# Tuning a nanobody against a Caballeronia sensor kinase

The target is a two-component regulator histidine sensor kinase from Caballeronia, possibly a single domain of it. Its binding site poses a mixed chemical problem: nonpolar side chains and accessible strand backbone lie among acidic loops and arginine-bearing helices. A binder has to cover the greasy parts while compensating the polar groups for any water it displaces.

Target sequence: MMFLFVEDDENVAAAFAELAASLGHRADIARTGGEALQMAGQTRYDTVFMDIGLPDMDGRKLCEYIRCAGASNDACIVAVTGNQDFDAATSVQFDGCLRKPVTASQLTGTIDRC

Starting nanobody: QVQLQESGGGLVQPGGSLRLSCAASGFLFNLRAMSWVRQAPGEGREWVSDISRLGKKTYYADSVKGRFTIARDNVKNTLYLLMDSLKSDDTAVYYCARSFWNSNFEPVFDYWGQGTQVTVSS

Backbone model:
């Protein structure tokens, strides 16, 4: 499967890419919301994992933009957060949520739910 | 404002069938996963079924698997529950709900309707 991971911390992003590869999937990395929007507009991703707290925009707005148009407009979009207080208002646009760090079982479970 | 309005409930004999509908408005229906939840008299609410926002994935509680079918029409903004082989323990108020899944892959409901009564009795 083709994944897009939107994460500004390069060590976290590299760890995710290695995890996805170890499970037989491909992952591209975007470090900002602007990069993610450009990449998701040009490439069809099956699933987008995005940090809500991106340096240049709100991840909820990025979710809206990706779903409006582009190659990934039918992607499963999953919020990824370090915060245990992820509430329903912040999840309105997402298909689901995961807490950092993303594990192999969570990645597999996401594929099954998406 | 968000509105979810269930319909199609009624009285049916065991082994019978019903189709429930849920009309949605006030939000972008095709951007949200949807669920059916039921509540039997004197009991808590029980999750019944989920459907992904584009309808590509469906999920069922073990108690209804093989008998119930969830479907959606994203043009008409309508969610459906097709219920076959109904049993007396399916008697409940059925609610349509907006949902997403959490880190444990459990559905979380952020809005639901007033419900429609399904009664299965001879």
């Amino acid at each position: 499967m083709m994944f897009l991971f939107v994460e500004d911390d390069e060590n976290v992003a590299a760890a995710f890419a290695e995890l996805a590869a170890s499970l037989g999937h491909r992952a591209d990395i975007a470090r900002t919301g602007g990069e993610a929007l450009q990449m998701a507009g040009q490439t069809r991703y099956d699933t987008v994992f995005m940090d809500i707290g991106l340096p240049d925009m709100d991840g909820r707005k990025l979710c809206e933009y990706i779903r409006c148009a582009g190659a990934s407009n039918d992607a499963c979009i999953v919020a990824v957060t370090g915060n245990q207080d992820f509430d329903a208002a912040t999840s309105v646009q997402f298909d689901g949520c995961l807490r950092k760090p993303v594990t192999a079982s969570q990645l597999t479970g996401t594929i099954d739910r998406c | 404002q968000v509105q979810l309005q269930e319909s199609g409930g009624g009285l049916v004999q065991p082994g019978g069938s019903l189709r429930l509908s849920c009309a949605a408005s006030g939000f972008l229906f095709n951007l949200r996963a949807m669920s059916w939840v039921r509540q039997a008299p004197g009991e808590g609410r029980e999750w019944v079924s989920d459907i992904s926002r584009l309808g590509k994935k469906t999920y069922y509680a073990d108690s209804v698997k093989g008998r119930f079918t969830i479907a959606r029409d994203n043009v008409k903004n309508t969610l459906y529950l097709l219920m076959d082989s109904l049993k007396s323990d399916d008697t409940a108020v059925y609610y349509c709900a907006r949902s997403f899944w959490n880190s444990n892959f459990e559905p979380v409901f952020d809005y639901w309707g007033q419900g429609t009564q399904v009664t299965v009795s001879s």

All structures and binding effects described here are computed, not measured. Residues are numbered sequentially along each chain, without an antibody numbering scheme. Each variant is built on and compared with the incumbent, the best design so far.

## W101H

Replacing the CDR3 tryptophan with histidine is predicted to weaken binding. W101 lies against target V78, D95, G96, L98, T110 and R113, and its backbone hydrogen-bonds with that of target D95 and C97. The histidine variant yields no reliable pose, so its contacts are unknown. The smaller, more polar ring probably cannot cover the same surface, and tryptophan stays.

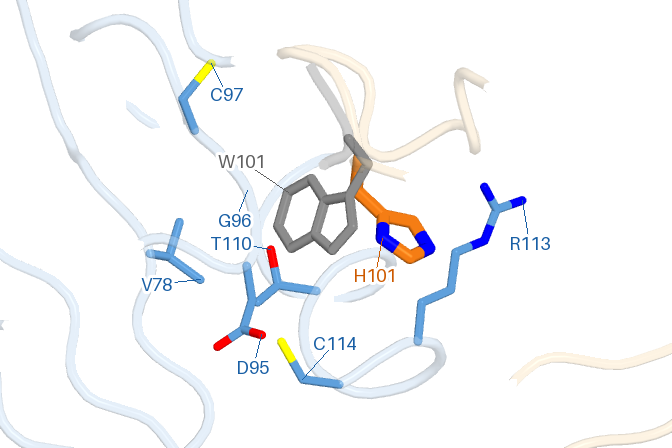
W101H near target D95, C97 and R113, with the old side chain in gray, the new one in orange and target residues in blue. These views use one predicted model apiece and draw its polar contacts as dashes; the text goes by what most predictions agree on, which may be fewer bonds.

## Y59V

Predicted affinity is essentially unchanged by Y59V in CDR2. The tyrosine rests on target R113 and hydrogen-bonds to the backbone of D112 and R113, whereas valine makes no lasting contact. Binder R53 also stops packing against target R67. These interactions appear to bring little net benefit here, and the incumbent stands.

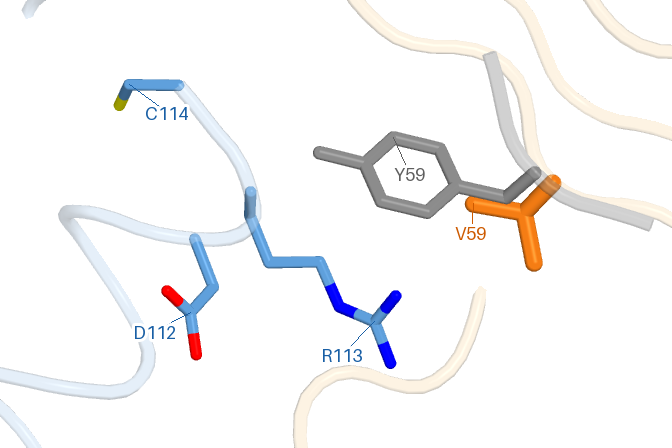
Y59V beside target D112, R113 and C114.

## L31H/R53H

The double mutant L31H/R53H is a better predicted binder. In CDR1, H31 preserves leucine's packing and backbone hydrogen bond with target R67, and also reaches target E64. In CDR2, R53 forms a salt bridge with target D95 but holds its positive charge close to target R67. H53 gives up that bridge and the bonds to the target backbone at D74 and A75, retains the one at N73, and lies against R67 and D74. Binder F105 also loses its backbone bond to target R113.

Histidine is mostly neutral, so relief of repulsion may help, as may the added E64 contact. This variant cannot separate the two mutations, and both are carried forward.

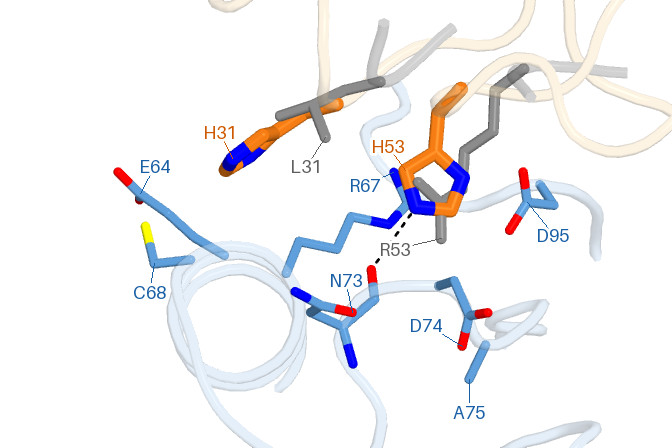
L31H/R53H among target E64, R67, N73, D74 and D95.

## H31K

With H31K, predicted affinity decreases. Lysine abandons the histidine's contacts with target E64 and R67 and bonds to the backbone of target N73, while binder H53 loses its own bond there. New contacts from binder Y59 to target D112, and from binder F100 to target D95 and C97, do not make up the difference. A positive side chain may be unwelcome beside R67, even with acidic E64 nearby. H31 is retained.

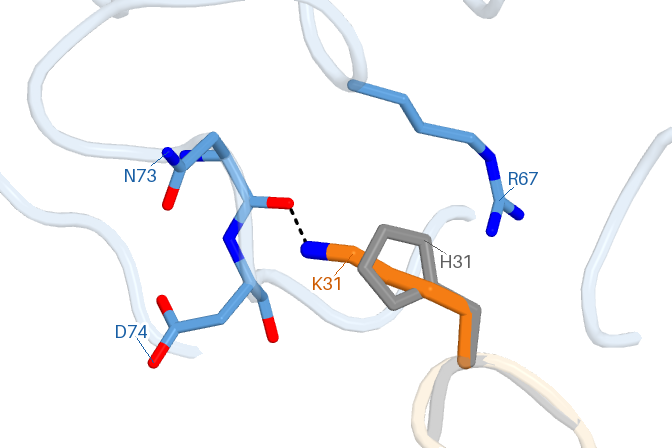
H31K near target R67, N73 and D74, with the old binder laid onto the new pose.

## L28Q

The CDR1 mutation L28Q leaves predicted binding about level. Leucine leans on target E64, which glutamine only grazes. Since loosening this contact costs little, it is probably peripheral. The incumbent keeps leucine.

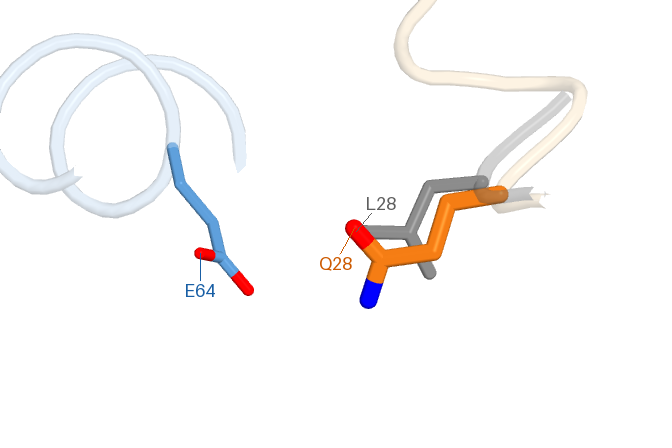
L28Q next to target E64.

## W101E

Glutamate at binder position 101 makes a far poorer predicted binder. No dependable pose emerges to compare with tryptophan's broad contact across the target strands and helix. A likely explanation is that glutamate removes a large nonpolar surface and brings negative charge toward target D95. The mutation is dropped.

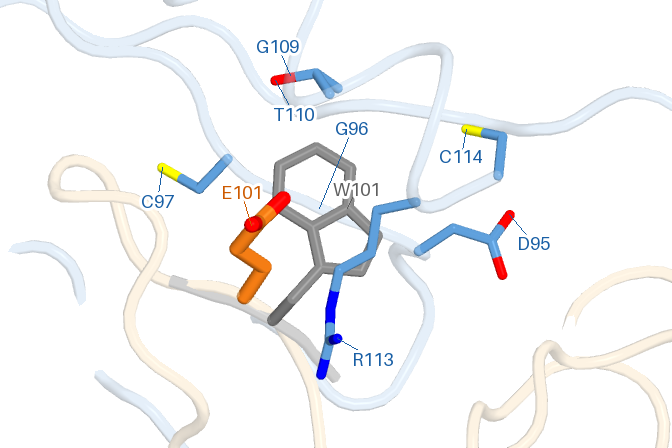
W101E with target D95, G96, C97, T110 and R113.

## W101M

Predicted affinity decreases sharply with W101M, and again the complex cannot be placed with confidence. Methionine is hydrophobic, like the target V78 and L98 that tryptophan touches, but it is slimmer and more flexible. Together with histidine and glutamate, it suggests that this position needs a large, flat ring system and that greasiness alone is insufficient. W101 remains.

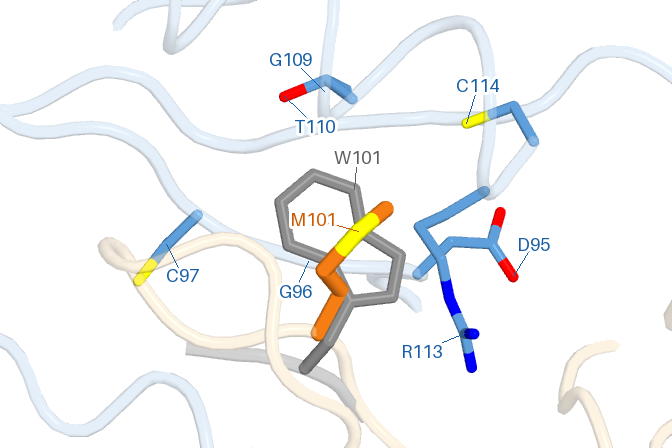
W101M with target D95, G96, C97, T110 and R113.

## F105Q

F105Q, also in CDR3, is predicted to weaken binding greatly. Phenylalanine spans target L98 and the helix face formed by Q106, G109, T110 and R113. Glycine has no side chain, so G109 can let a ring approach the helix closely. The glutamine variant has no trustworthy pose, but a polar amide is plausibly a poor replacement for that ring. F105 stays.

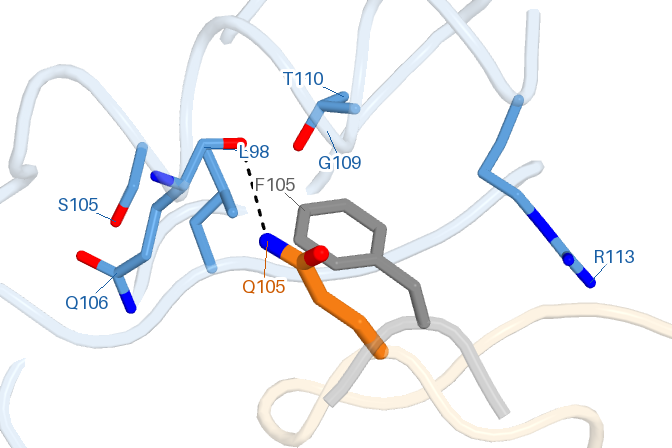
F105Q against target L98, Q106, G109, T110 and R113.

## P107Y

Exchanging the CDR3 proline for tyrosine makes little difference to predicted affinity. Either residue merely brushes target R113. Elsewhere, R113 loses its salt bridge with binder D50 and regains a bond to the backbone of binder F105, while binder L54 meets target N73. These shifts may offset one another, and the incumbent is unchanged.

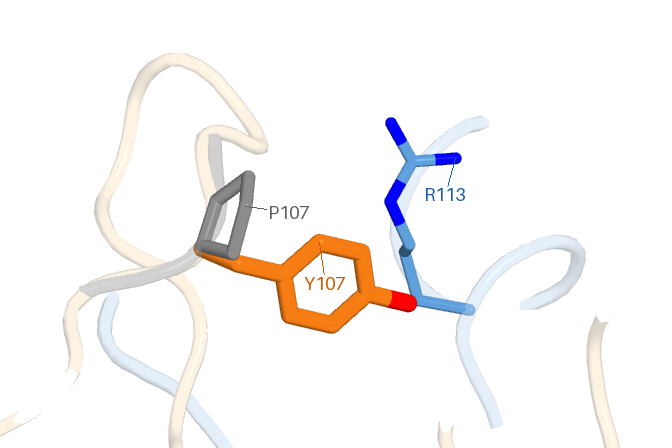
P107Y near target R113.

## S52R

Predicted affinity increases with S52R in CDR2. Serine has no consistent contact with the target. Arginine reaches far enough to form salt bridges with target D74 and D95, hydrogen-bond to the backbone of D74 and A75, and lie against C76. Binder K56 loses its bridge to D74, along with its proximity to the like-charged target R44. Binder L54 picks up target N73, and binder S103 bonds to target R99.

A long, positive hydrogen-bond donor seems well matched to these acidic loops. This variant becomes the incumbent.

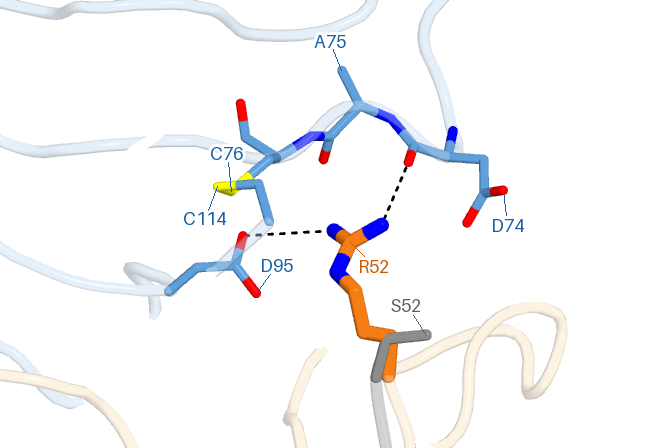
S52R among target D74, A75, C76 and D95.

## L54K

The L54K variant is a poorer predicted binder. Leucine covers target N73 and D74, whereas lysine stays against D74 and hydrogen-bonds to N73. Meanwhile binder R52 loses its salt bridge with D74, and binder S103 its bond to target R99. Another positive charge on this loop may compete with R52 instead of reinforcing it. Leucine is kept.

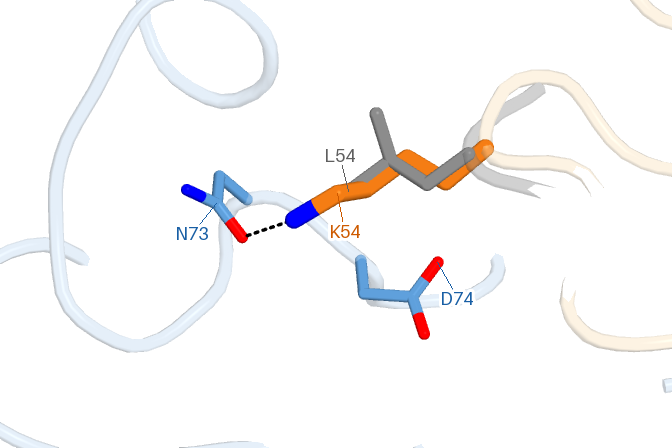
L54K beside target N73 and D74.

## L28M

L28M has no appreciable effect on predicted binding. Like glutamine, methionine scarcely reaches target E64, where leucine makes closer contact. This supports the view that binder position 28 is tolerant, and the incumbent stands.

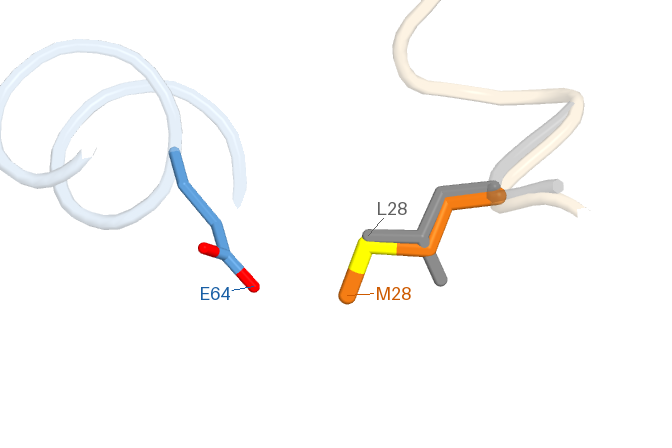
L28M next to target E64.

## L28Y/R32F

Predicted affinity holds roughly steady with the CDR1 pair L28Y/R32F. Tyrosine rests on target E64 as leucine does. Phenylalanine keeps arginine's contact with target V92 and adds Q93, but loses the hydrogen bond to the V92 backbone. The bond between binder S103 and target R99 also disappears. Added packing may balance the lost polar contacts, though the individual effects are unresolved. Neither mutation is adopted.

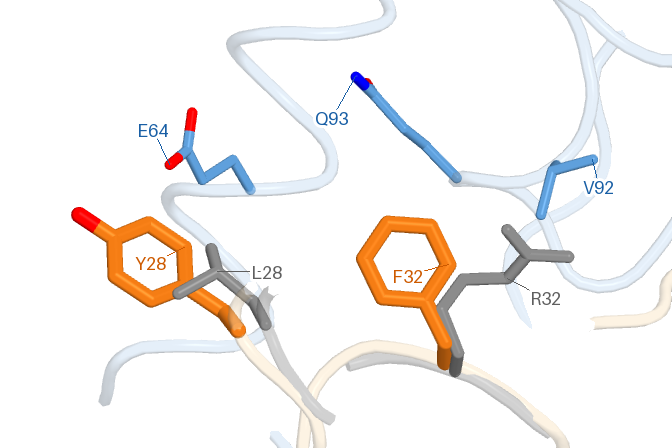
L28Y/R32F with target E64, V92 and Q93.

## Y59W

Y59W is predicted to strengthen binding. In the incumbent, Y59 hydrogen-bonds to the backbone of C114, the target's last residue. Tryptophan packs against that residue instead, and binder R52 loses its salt bridge with target D95. The larger ring may cover the chain end better, offering a benefit that neither tyrosine nor valine supplies, but the contacts alone do not explain the gain. W59 joins the incumbent.

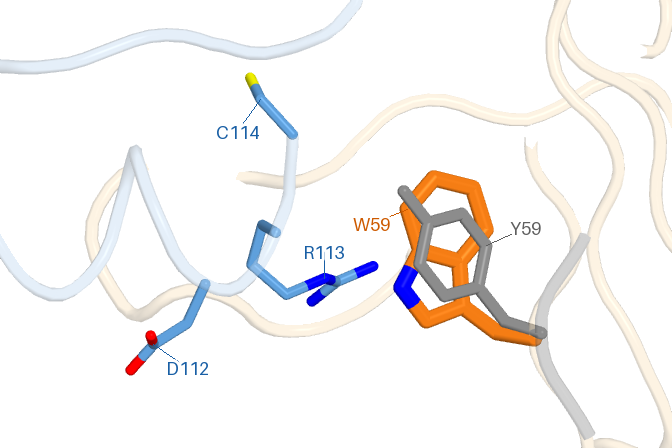
Y59W beside target D112, R113 and C114.

## H53R

When binder position 53 returns to arginine, predicted affinity decreases. Both residues bond to the backbone of target N73, but arginine trades contact with target D74 for contact with target R67, bringing like charges together. Binder L54 loses target N73 and binder W59 loses target C114, although binder K56 recovers its bridge to D74.

This single mutation supports histidine at 53 in its own right, at least with R52 and W59 present, and repulsion is a plausible reason. H53 stays.

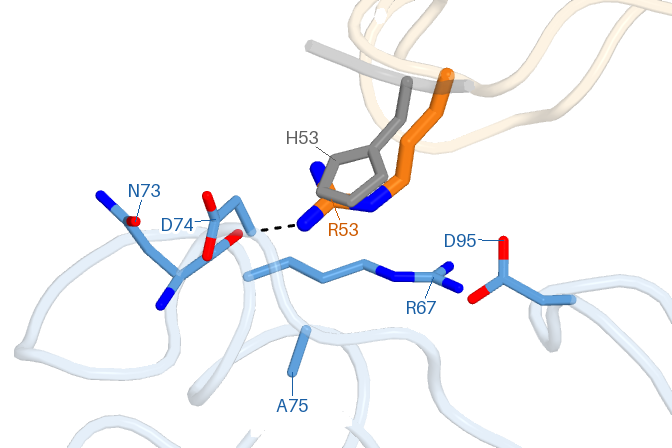
H53R among target R67, N73, D74 and D95.

## F100I

F100I in CDR3 gives a poorer predicted binder. Phenylalanine sits against target S91, while isoleucine touches target A88, F94, D95 and G96, and binder S103 gains a bond to the backbone of target R99. The contacts do not account for the loss, a reminder that touching more residues need not mean a better fit. The incumbent keeps F100.

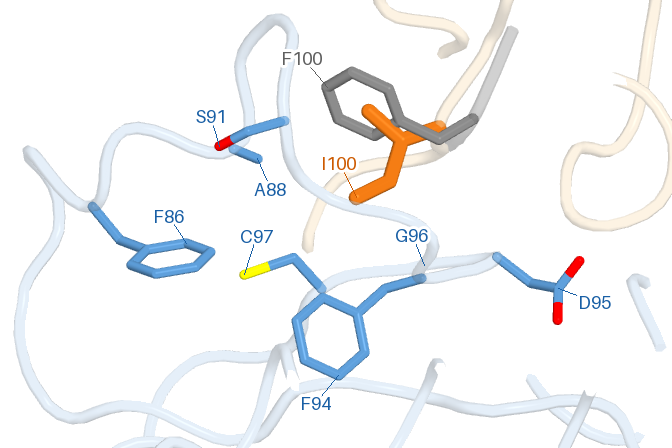
F100I with target A88, S91, F94, D95 and G96.

## The resulting design and what the target favors

The best design of the series carries L31H/S52R/R53H/Y59W. It is a far better predicted binder than the start, and its interface is modelled with moderate confidence.

Final nanobody: QVQLQESGGGLVQPGGSLRLSCAASGFLFNHRAMSWVRQAPGEGREWVSDIRHLGKKTWYADSVKGRFTIARDNVKNTLYLLMDSLKSDDTAVYYCARSFWNSNFEPVFDYWGQGTQVTVSS

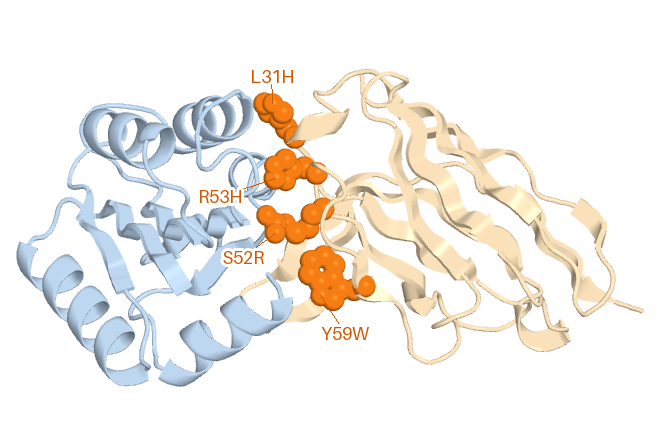
The whole final complex, with the target in pale blue, the binder in pale orange and side chains that differ from the start as orange spheres.

The predictions favor an aromatic core in CDR3. Binder W101 covers the surface around target V78, G96 and L98, F105 meets the helix around target G109, and the backbones of W101 and S103 pair with target C97. Around that core, phenylalanine is preferred to isoleucine at binder position 100, and tryptophan to tyrosine at 59.

Charge appears to need precise placement. The models favor arginine at binder position 52, facing target D74, with histidines at 31 and 53 and leucine at 54. Binder positions 28, 32 and 107 tolerate the substitutions tried. The predictions argue against smaller or nonaromatic replacements for W101, a polar replacement for F105, a lysine at 54 alongside R52, and positive side chains at 31 or 53, close to target R67.